Nanobody design against a Mycobacterium cupin

A helical methionine stands out at this site on the target, a cupin from Mycobacterium. In the starting nanobody (VHH), side chains from all three CDR loops gather around it. The structures here are computed rather than measured, so read every effect on binding as a prediction.

Target sequence, possibly one domain of the protein: MKYQPLYSRVTDTPDGVALNFAQLEIKAAPDHEDALQFLSKSTEPFRVCELPGLSAEQQTELARSLIMAGFLVRLPVGPGSEPDT

Starting nanobody: QVQLVESGGGLVQAGGSLRLSCAASGYIGDIDWMGWFRQAPGKEREGVAAMNLNYPLMLYADSVKGRFTISRDKGKNTVYLQMDSLKPEDTATYYCAARQEPNGRWSFDQWGQGTQVTVSS

Modelled complex:
Amino acid sequence: MKYQPLYSRVTDTPDGVALNFAQLEIKAAPDHEDALQFLSKSTEPFRVCELPGLSAEQQTELARSLIMAGFLVRLPVGPGSEPDT
Amino acid sequence: QVQLVESGGGLVQAGGSLRLSCAASGYIGDIDWMGWFRQAPGKEREGVAAMNLNYPLMLYADSVKGRFTISRDKGKNTVYLQMDSLKPEDTATYYCAARQEPNGRWSFDQWGQGTQVTVSS
């Protein structure tokens, strides 16, 4: 399953890291910095397993949260679509 | 089957602070997000802040970032909104909301009755 990110920027906060997009700020713990930087630089579809610096569970939870926030959109794939991991 | 009760609203001067509380009771085991929305007279209801209850990730509207902080108290199933550096444009009815059924983006299905926040200049 691939995900399309929106335009965003990353900022540091005293106790974490934030992703800013579309008049929203998403704040996460410091161990998410590499993943948020990846997202802020991504303009093309990506797979959740490409999120750097996170466990598989963290990758899944971050992606679910970003879909809820409207930052990510799940992309339909061609025939034989597979469940996301 | 979830009840959400807000408290902590009131009248405050610009630059002041308030802390809203939202106590959740009933069947709360399936809630994955809780948050705060607000609505001023004549305007559409807007999201203010939300947090994932199962993962340390918070959302803030740009209009409140750096001024408002969402948090929770696990021992009480209570979510808080600390509002600092308040401005007159923050005047609104503030609603606590919870998401039990993930039906899309910003799809909150449990709502409190609201608490009034009035910021005077």
């Amino acid at each position: 399953m691939k995900y399309q990110p929106l335009y965003s920027r990353v900022t540091d906060t005293p106790d974490g890291v934030a992703l800013n997009f579309a008049q929203l700020e998403i704040k996460a713990a410091p161990d998410h910095e590499d993943a948020l930087q990846f997202l802020s630089k991504s303009t093309e579809p990506f797979r959740v397993c490409e999120l750097p610096g996170l466990s598989a569970e963290q990758q899944t939870e971050l992606a679910r949260s970003l879909i809820m926030a409207g930052f990510l959109v799940r992309l339909p794939v061609g025939p034989g679509s597979e469940p996301d991991t | 089957q979830v009840q959400l009760v807000e408290s902590g609203g009131g009248l405050v001067q610009a630059g002041g602070s308030l802390r809203l509380s939202c106590a959740a009771s009933g069947y709360i085991g399936d809630i994955d997000w809780m948050g705060w929305f607000r609505q001023a007279p004549g305007k559409e209801r807007e999201g203010v802040a939300a947090m994932n209850l199962n993962y340390p990730l918070m959302l803030y509207a740009d209009s409140v970032k750096g001024r408002f902080t969402i948090s929770r108290d696990k021992g009480k199933n209570t979510v808080y909104l600390q509002m600092d550096s308040l401005k007159p444009e923050d005047t609104a009815t503030y609603y606590c909301a919870a998401r039990q059924e993930p039906n899309g983006r910003w799809s909150f299905d449990q709502w409190g009755q609201g608490t009034q926040v009035t910021v005077s200049s």

Numbering is sequential along each chain and follows no antibody scheme. The target's methionine, Met68, is surrounded by binder Trp33, Leu59, Arg99, Arg105 and Phe108. Nearby, binder Met58, Tyr60 and Asp62 form backbone hydrogen bonds with target Lys27, Glu25 and Gln23. Every replacement is in the binder, and each mutant is made from, and compared with, the best design so far.

1. Pro56 to Val, in CDR2, is predicted to be very harmful. The proline only grazes target Lys27, Ala28 and Ala29, yet with valine the nanobody cannot be placed reliably. Contacts do not explain this; the rigid ring may hold the loop in shape.

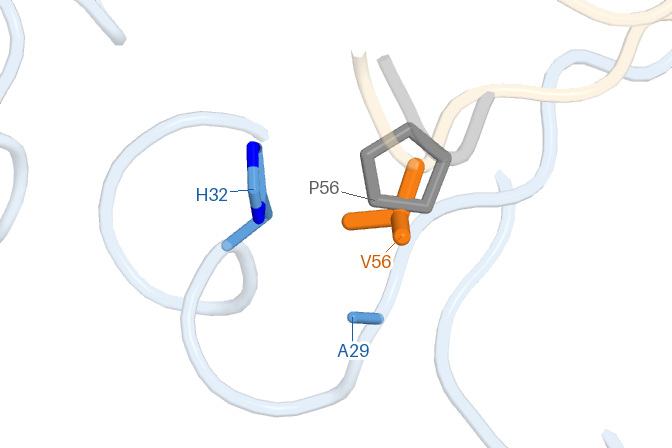
Pro56 to Val, with the old side chain in gray, the new one in orange, and target Ala29 and His32 in blue. In every panel, a dashed line is a polar contact in that particular model; only those that persist from model to model count as bonds in the text.

2. Arg99 to Val and Phe108 to Trp, both in CDR3, are together predicted to be very harmful. Both original side chains lie against target Met68, and the mutant has no dependable binding mode. Shortening one while enlarging the other may spoil the fit around the methionine, but their effects cannot be separated.

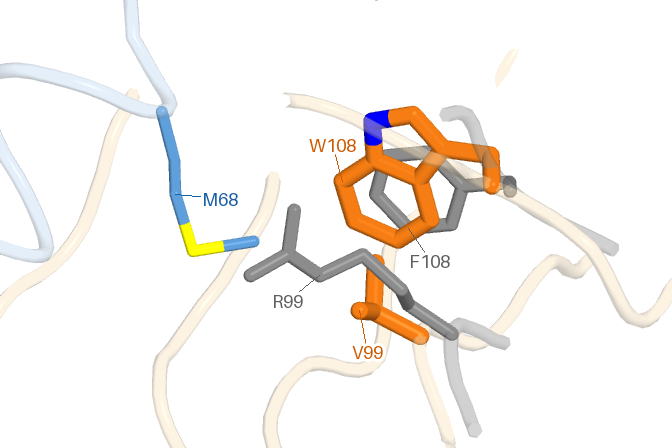
Arg99 to Val and Phe108 to Trp, with target Met68.

3. Changing Trp33 to Tyr in CDR1 is predicted to be harmful. Tryptophan rests on target Ser65 and Met68, whereas the tyrosine complex is too uncertain for its contacts to be read. A ring ending in a polar hydroxyl may be a poorer partner for the greasy methionine.

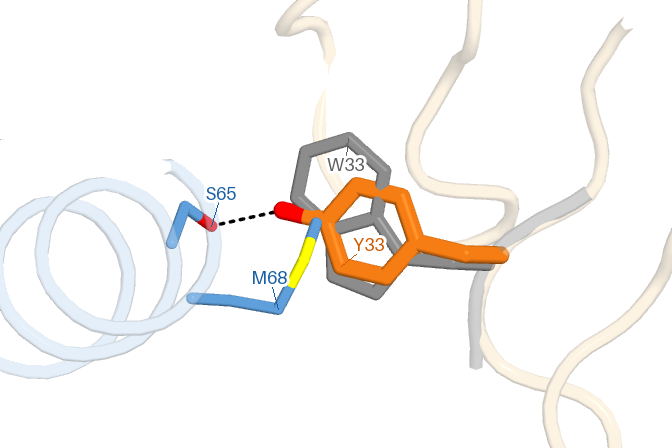
Trp33 to Tyr, with target Ser65 and Met68.

4. Tyr55 to Glu, in CDR2, is predicted to be harmful. Tyrosine hydrogen-bonds to target His32 and lies against His32, Gln58 and Glu61. Glutamate keeps touching Gln58 and Glu61 but loses the histidine. That loss seems to outweigh a new hydrogen bond from binder Asn52 to target Glu61 and new packing of binder Met58 against target Lys27.

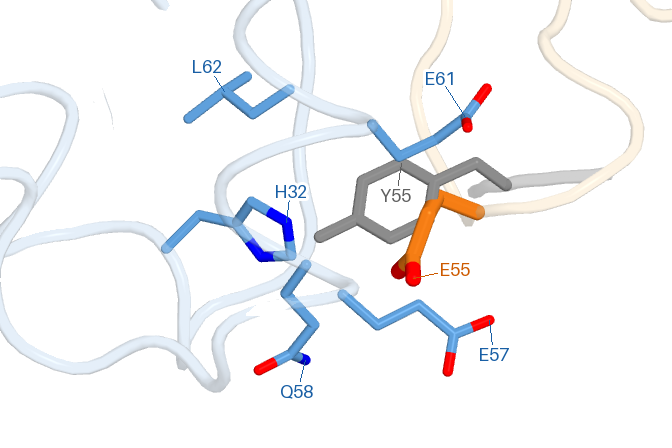
Tyr55 to Glu, with target His32, Glu57, Gln58, Glu61 and Leu62.

5. The Tyr55 to Ile replacement is predicted to be very harmful. No trustworthy complex emerges. Isoleucine's side chain cannot reproduce the hydrogen bond to target His32, and its branched hydrocarbon probably suits this polar patch poorly.

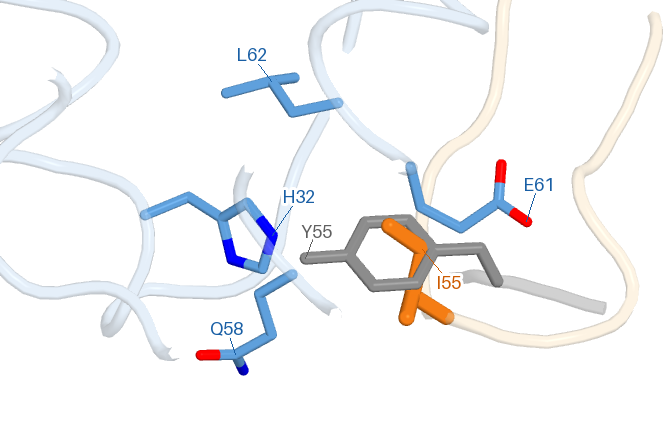
Tyr55 to Ile, with target His32, Gln58, Glu61 and Leu62.

6. Asp32 to Ala in CDR1, combined with Leu59 to Ile in CDR2, is predicted to be helpful, and both are carried forward. Binder residue 32 makes no lasting target contact in either form. Residue 59 stays on target Met68 and Ala69 while trading Ile26 for Leu24, perhaps a better fit to this nonpolar patch. Binder Asn52 also gains a hydrogen bond to target Glu61, and binder Glu101 gains packing and a salt bridge with target Arg64. This mutant alone cannot show which replacement matters.

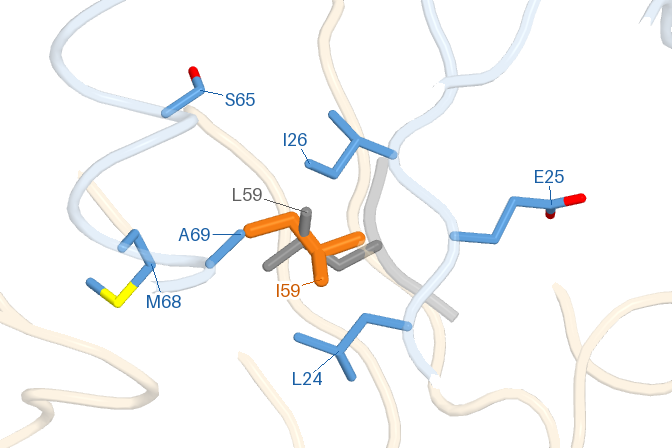
Leu59 to Ile, with target Leu24, Glu25, Ile26, Ser65, Met68 and Ala69.

7. Phe108 to Tyr is predicted to be very harmful. Phenylalanine touches target Met68, but tyrosine has no steady partner, and binder Ile59 also comes away from the methionine. The added hydroxyl is probably hard to accommodate in this hydrophobic cluster. New contacts from binder Tyr55 to target Gln58 and Leu62 apparently do not compensate.

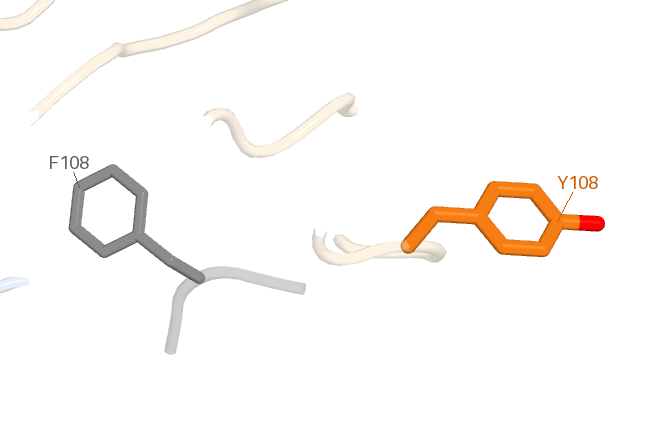
Phe108 to Tyr, with the old binder laid onto the new pose and no target residue near enough to draw.

8. In CDR3, Glu101 to Arg is predicted to be harmful. Glutamate lies against target Arg64 and forms a salt bridge with it, while the new arginine finds no stable contact, plausibly because like charges repel. Binder Ile59 and Pro102 also lose their respective contacts with target Met68 and Ile67.

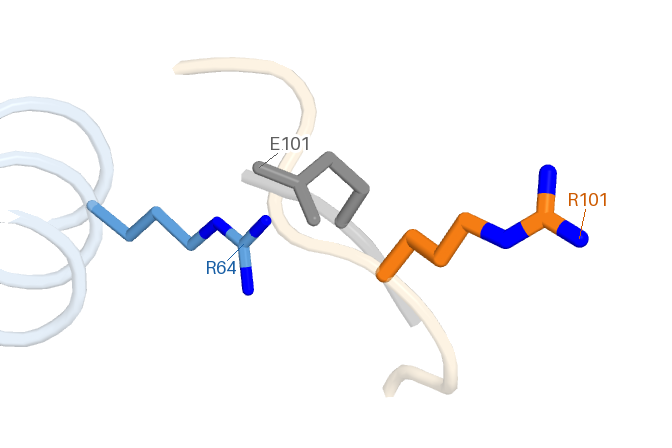
Glu101 to Arg, with target Arg64.

9. Tyr55 to Asp is predicted to be helpful, making this mutant the best design so far. Aspartate gives up the ring's packing against target His32 and Gln58 but keeps the hydrogen bond to His32 and the contact with Glu61, which binder Asn54 now touches too. Since glutamate has the same charge and misses the histidine, the position of the hydrogen-bonding group seems to matter more than charge or bulk.

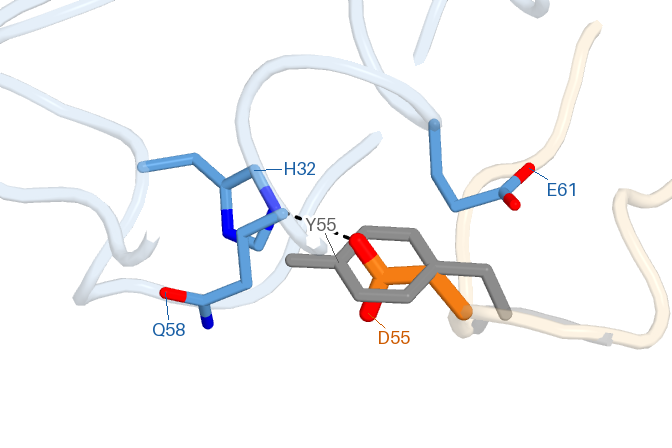
Tyr55 to Asp, with target His32, Gln58 and Glu61.

10. Phe108 to Tyr, now in the design carrying Asp55, is predicted to be very harmful. The ring again leaves target Met68, as do binder Ile59 and Arg99, and binder Glu101 loses a salt bridge to target Arg74. The repeat strengthens the inference that this cluster tolerates the hydroxyl poorly.

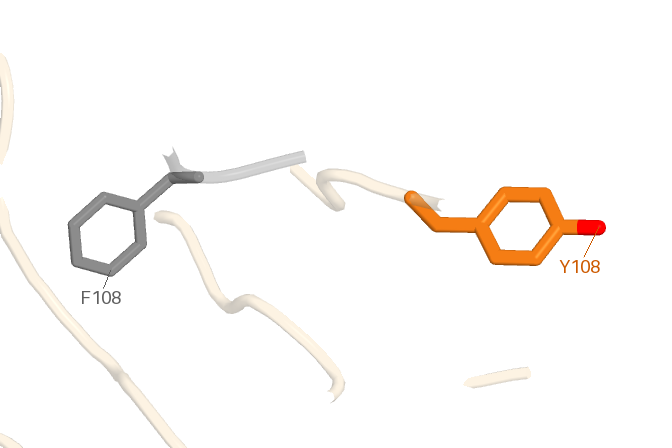
Phe108 to Tyr, with the old binder superimposed on the new pose and no target residue within drawing range.

11. Replacing Trp33 with Asn is predicted to be very harmful. The model no longer settles on a credible complex. A small polar amide probably cannot supply the nonpolar surface that tryptophan lays over target Ser65 and Met68.

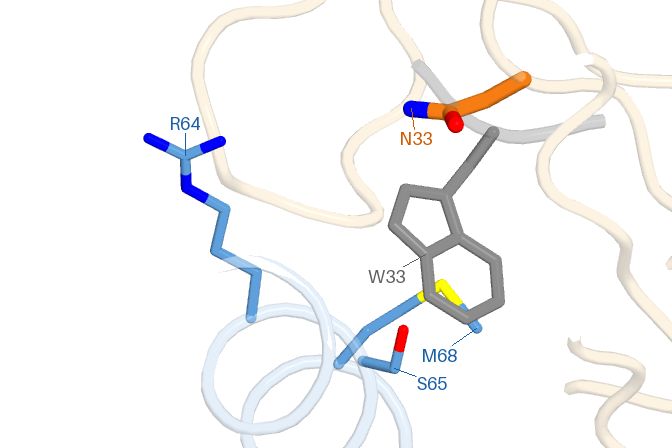
Trp33 to Asn, with target Arg64, Ser65 and Met68.

12. Leu57 to Ala, in CDR2, is predicted to be very harmful. Leucine spans target Ala28 on a strand and Leu62 and Ser65 on the helix. With alanine the docking is uncertain, likely because a lone methyl group leaves that space unfilled.

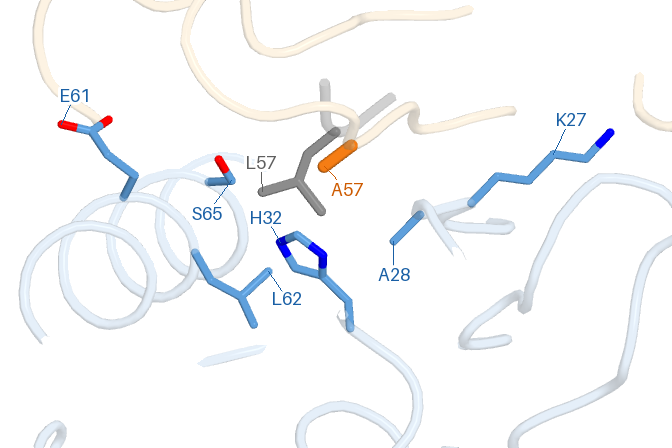
Leu57 to Ala, with target Lys27, Ala28, His32, Glu61, Leu62 and Ser65.

13. The CDR2 pair Asn52 to Arg and Met58 to Arg is predicted to be very harmful. Asn52 hydrogen-bonds to target Glu61 and Ser65; arginine instead forms a salt bridge with Glu61 but sits near the target's positive Arg64. Binder Asp55 also loses its bond to target His32, while residue 58 keeps its backbone bond to target Lys27. The contacts suggest trouble around position 52, though neither replacement is tested alone.

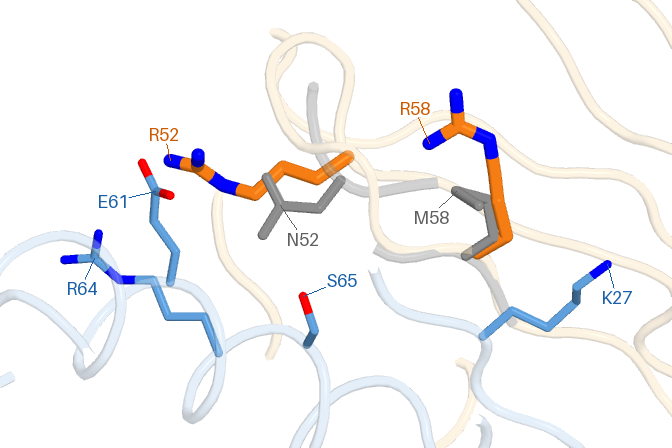
Asn52 to Arg and Met58 to Arg, with target Lys27, Glu61, Arg64 and Ser65.

14. Made together in CDR3, Gly104 to Ile and Arg105 to Tyr are predicted to be very harmful. Residue 104 only brushes the target either way. Arg105 hydrogen-bonds to the target backbone at Ala22, Ile67 and Ala69 and touches Leu24, Ala69 and Gly70; tyrosine retains just the packing against Ala69 and Gly70. Binder Glu101 also parts from target Arg64. The cause could be the missing bonds, the loss of glycine's flexibility, or both.

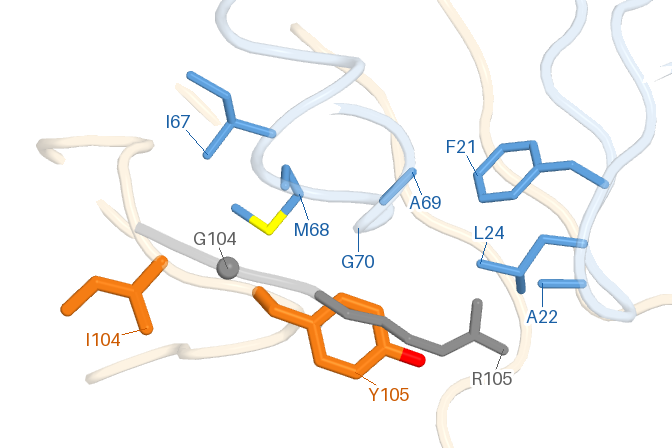
Gly104 to Ile and Arg105 to Tyr, with target residues including Ala22, Leu24, Ile67, Met68, Ala69 and Gly70.

15. Trp33 to Leu is predicted to be helpful and is kept. Leucine covers target Ser65 and Met68 as tryptophan does, while binder Asn52 and Leu57 gain packing with target Glu61, and binder Pro102 with target Ile67. Taken with tyrosine and asparagine, this suggests that the position needs a hydrophobic side chain, and that a compact one lets neighboring loops settle closer.

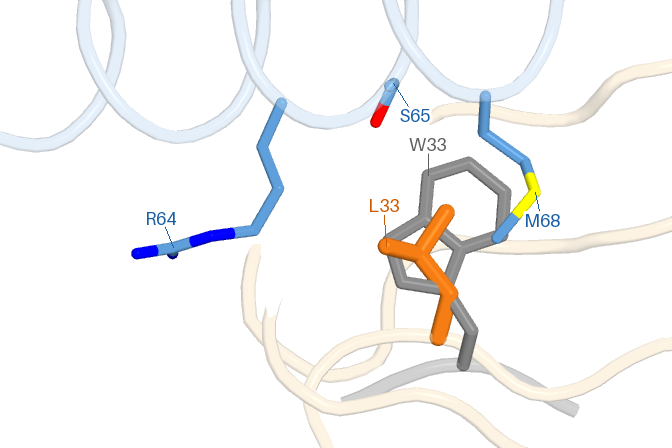
Trp33 to Leu, with target Arg64, Ser65 and Met68.

16. Met58 to Glu is predicted to be harmless, with about the same result, so methionine stays. Both residues hydrogen-bond to target Lys27 backbone to backbone, which probably explains why this side-chain swap matters little.

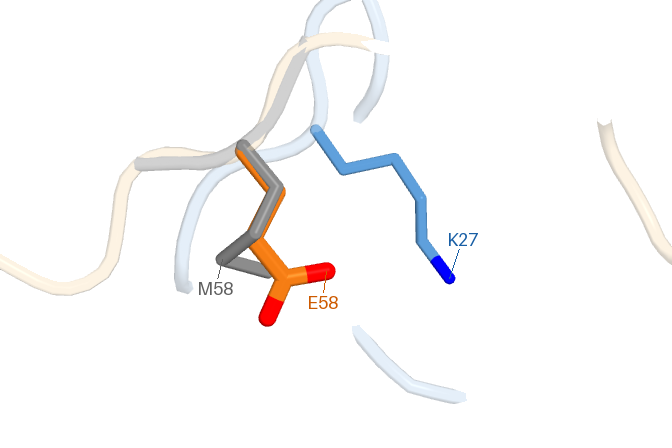
Met58 to Glu, with target Lys27.

17. Ile59 to Leu, restoring the starting residue, is predicted to be very harmful. Isoleucine sits against target Leu24, Met68 and Ala69, whereas leucine now yields no reliable placement. This isolates position 59 and supports a role for it in mutant 6. Leucine does dock in the starting design, so the strength of the preference probably depends on the other replacements.

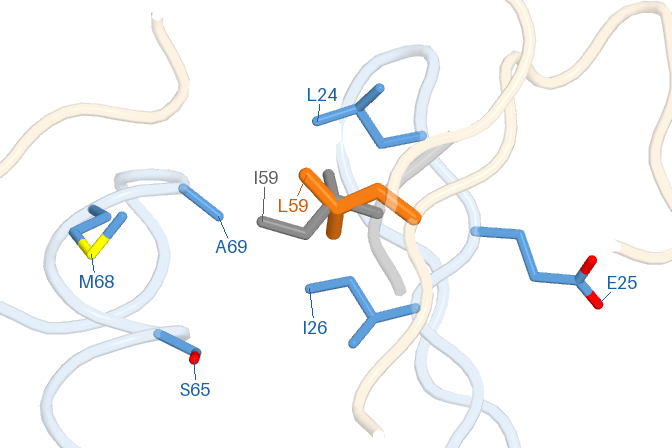
Ile59 to Leu, with target Leu24, Glu25, Ile26, Ser65, Met68 and Ala69.

18. The CDR3 replacement Pro102 to Arg is predicted to be very harmful. Proline nestles against target Arg64, Ile67 and Met68, and its backbone hydrogen-bonds to target Arg74. Arginine holds none of these contacts, and binder Glu101 loses its salt bridge to Arg74. A flexible, positive side chain likely fits poorly beside the target's arginines.

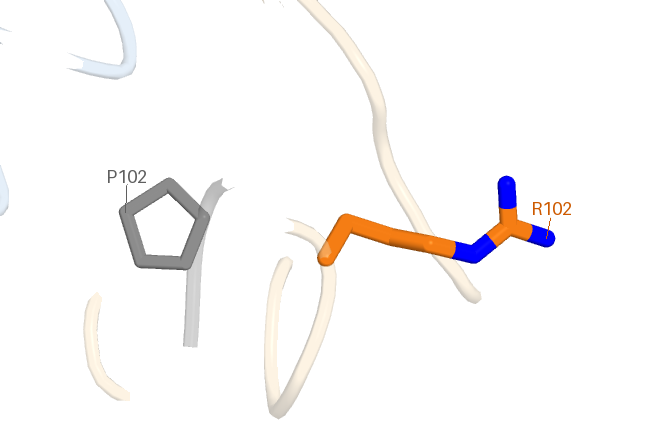
Pro102 to Arg, with the old binder overlaid on the new pose and no target residue close enough to show.

19. Gly104 to Pro is predicted to be very harmful. Glycine only skims target Ile67 and Met68, so proline's lack of steady contact explains little. Proline may instead bend the loop and shift the interface: binder Leu33, Leu57 and Arg99 lose contact with target Ser65, Glu61 and Met68, respectively.

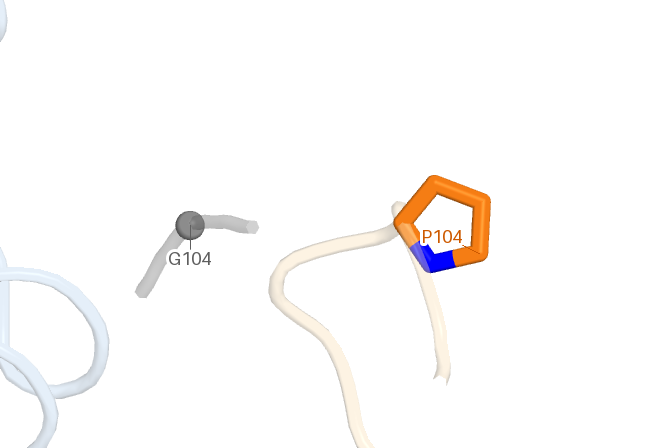
Gly104 to Pro, with the old binder laid over the new pose and no target residue near enough to appear.

The best design overall is mutant 15, which carries Asp32 to Ala, Trp33 to Leu, Tyr55 to Asp and Leu59 to Ile. It is predicted to be far better than the start, and its interface is modeled with confidence.

Final nanobody: QVQLVESGGGLVQAGGSLRLSCAASGYIGDIALMGWFRQAPGKEREGVAAMNLNDPLMIYADSVKGRFTISRDKGKNTVYLQMDSLKPEDTATYYCAARQEPNGRWSFDQWGQGTQVTVSS

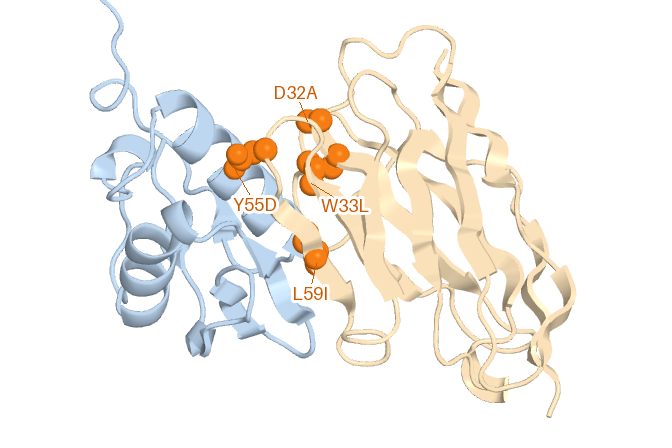
The whole final complex, with the target in pale blue, the binder in pale orange and the side chains that differ from the start as orange spheres.

Against this target, the predictions favor a closely fitted, nonpolar surround for Met68: leucine at binder position 33, isoleucine at 59, proline at 102 and phenylalanine at 108, with Arg99 alongside. Binder Leu57 adds hydrophobic bulk between the target's strand and helix.

Around that core, they favor well-placed polar groups: binder Asp55 for target His32, binder Asn52 for target Glu61 and Ser65, and binder Glu101 for target Arg64 and Arg74. Binder Arg105 and Trp106 bond to the target backbone near the methionine, while binder residues 58, 60 and 62 pair with the backbone from target Lys27 to Gln23. Position 58 accepts glutamate as well as methionine.

The predictions argue against tyrosine or asparagine at binder position 33, a hydroxyl on the ring at 108, a shortened side chain at 57, arginine at 101 or 102, and side chains at 55 that miss the target's histidine. They also favor keeping binder Pro56 and Gly104, which hardly touch the target but may shape the loops that do.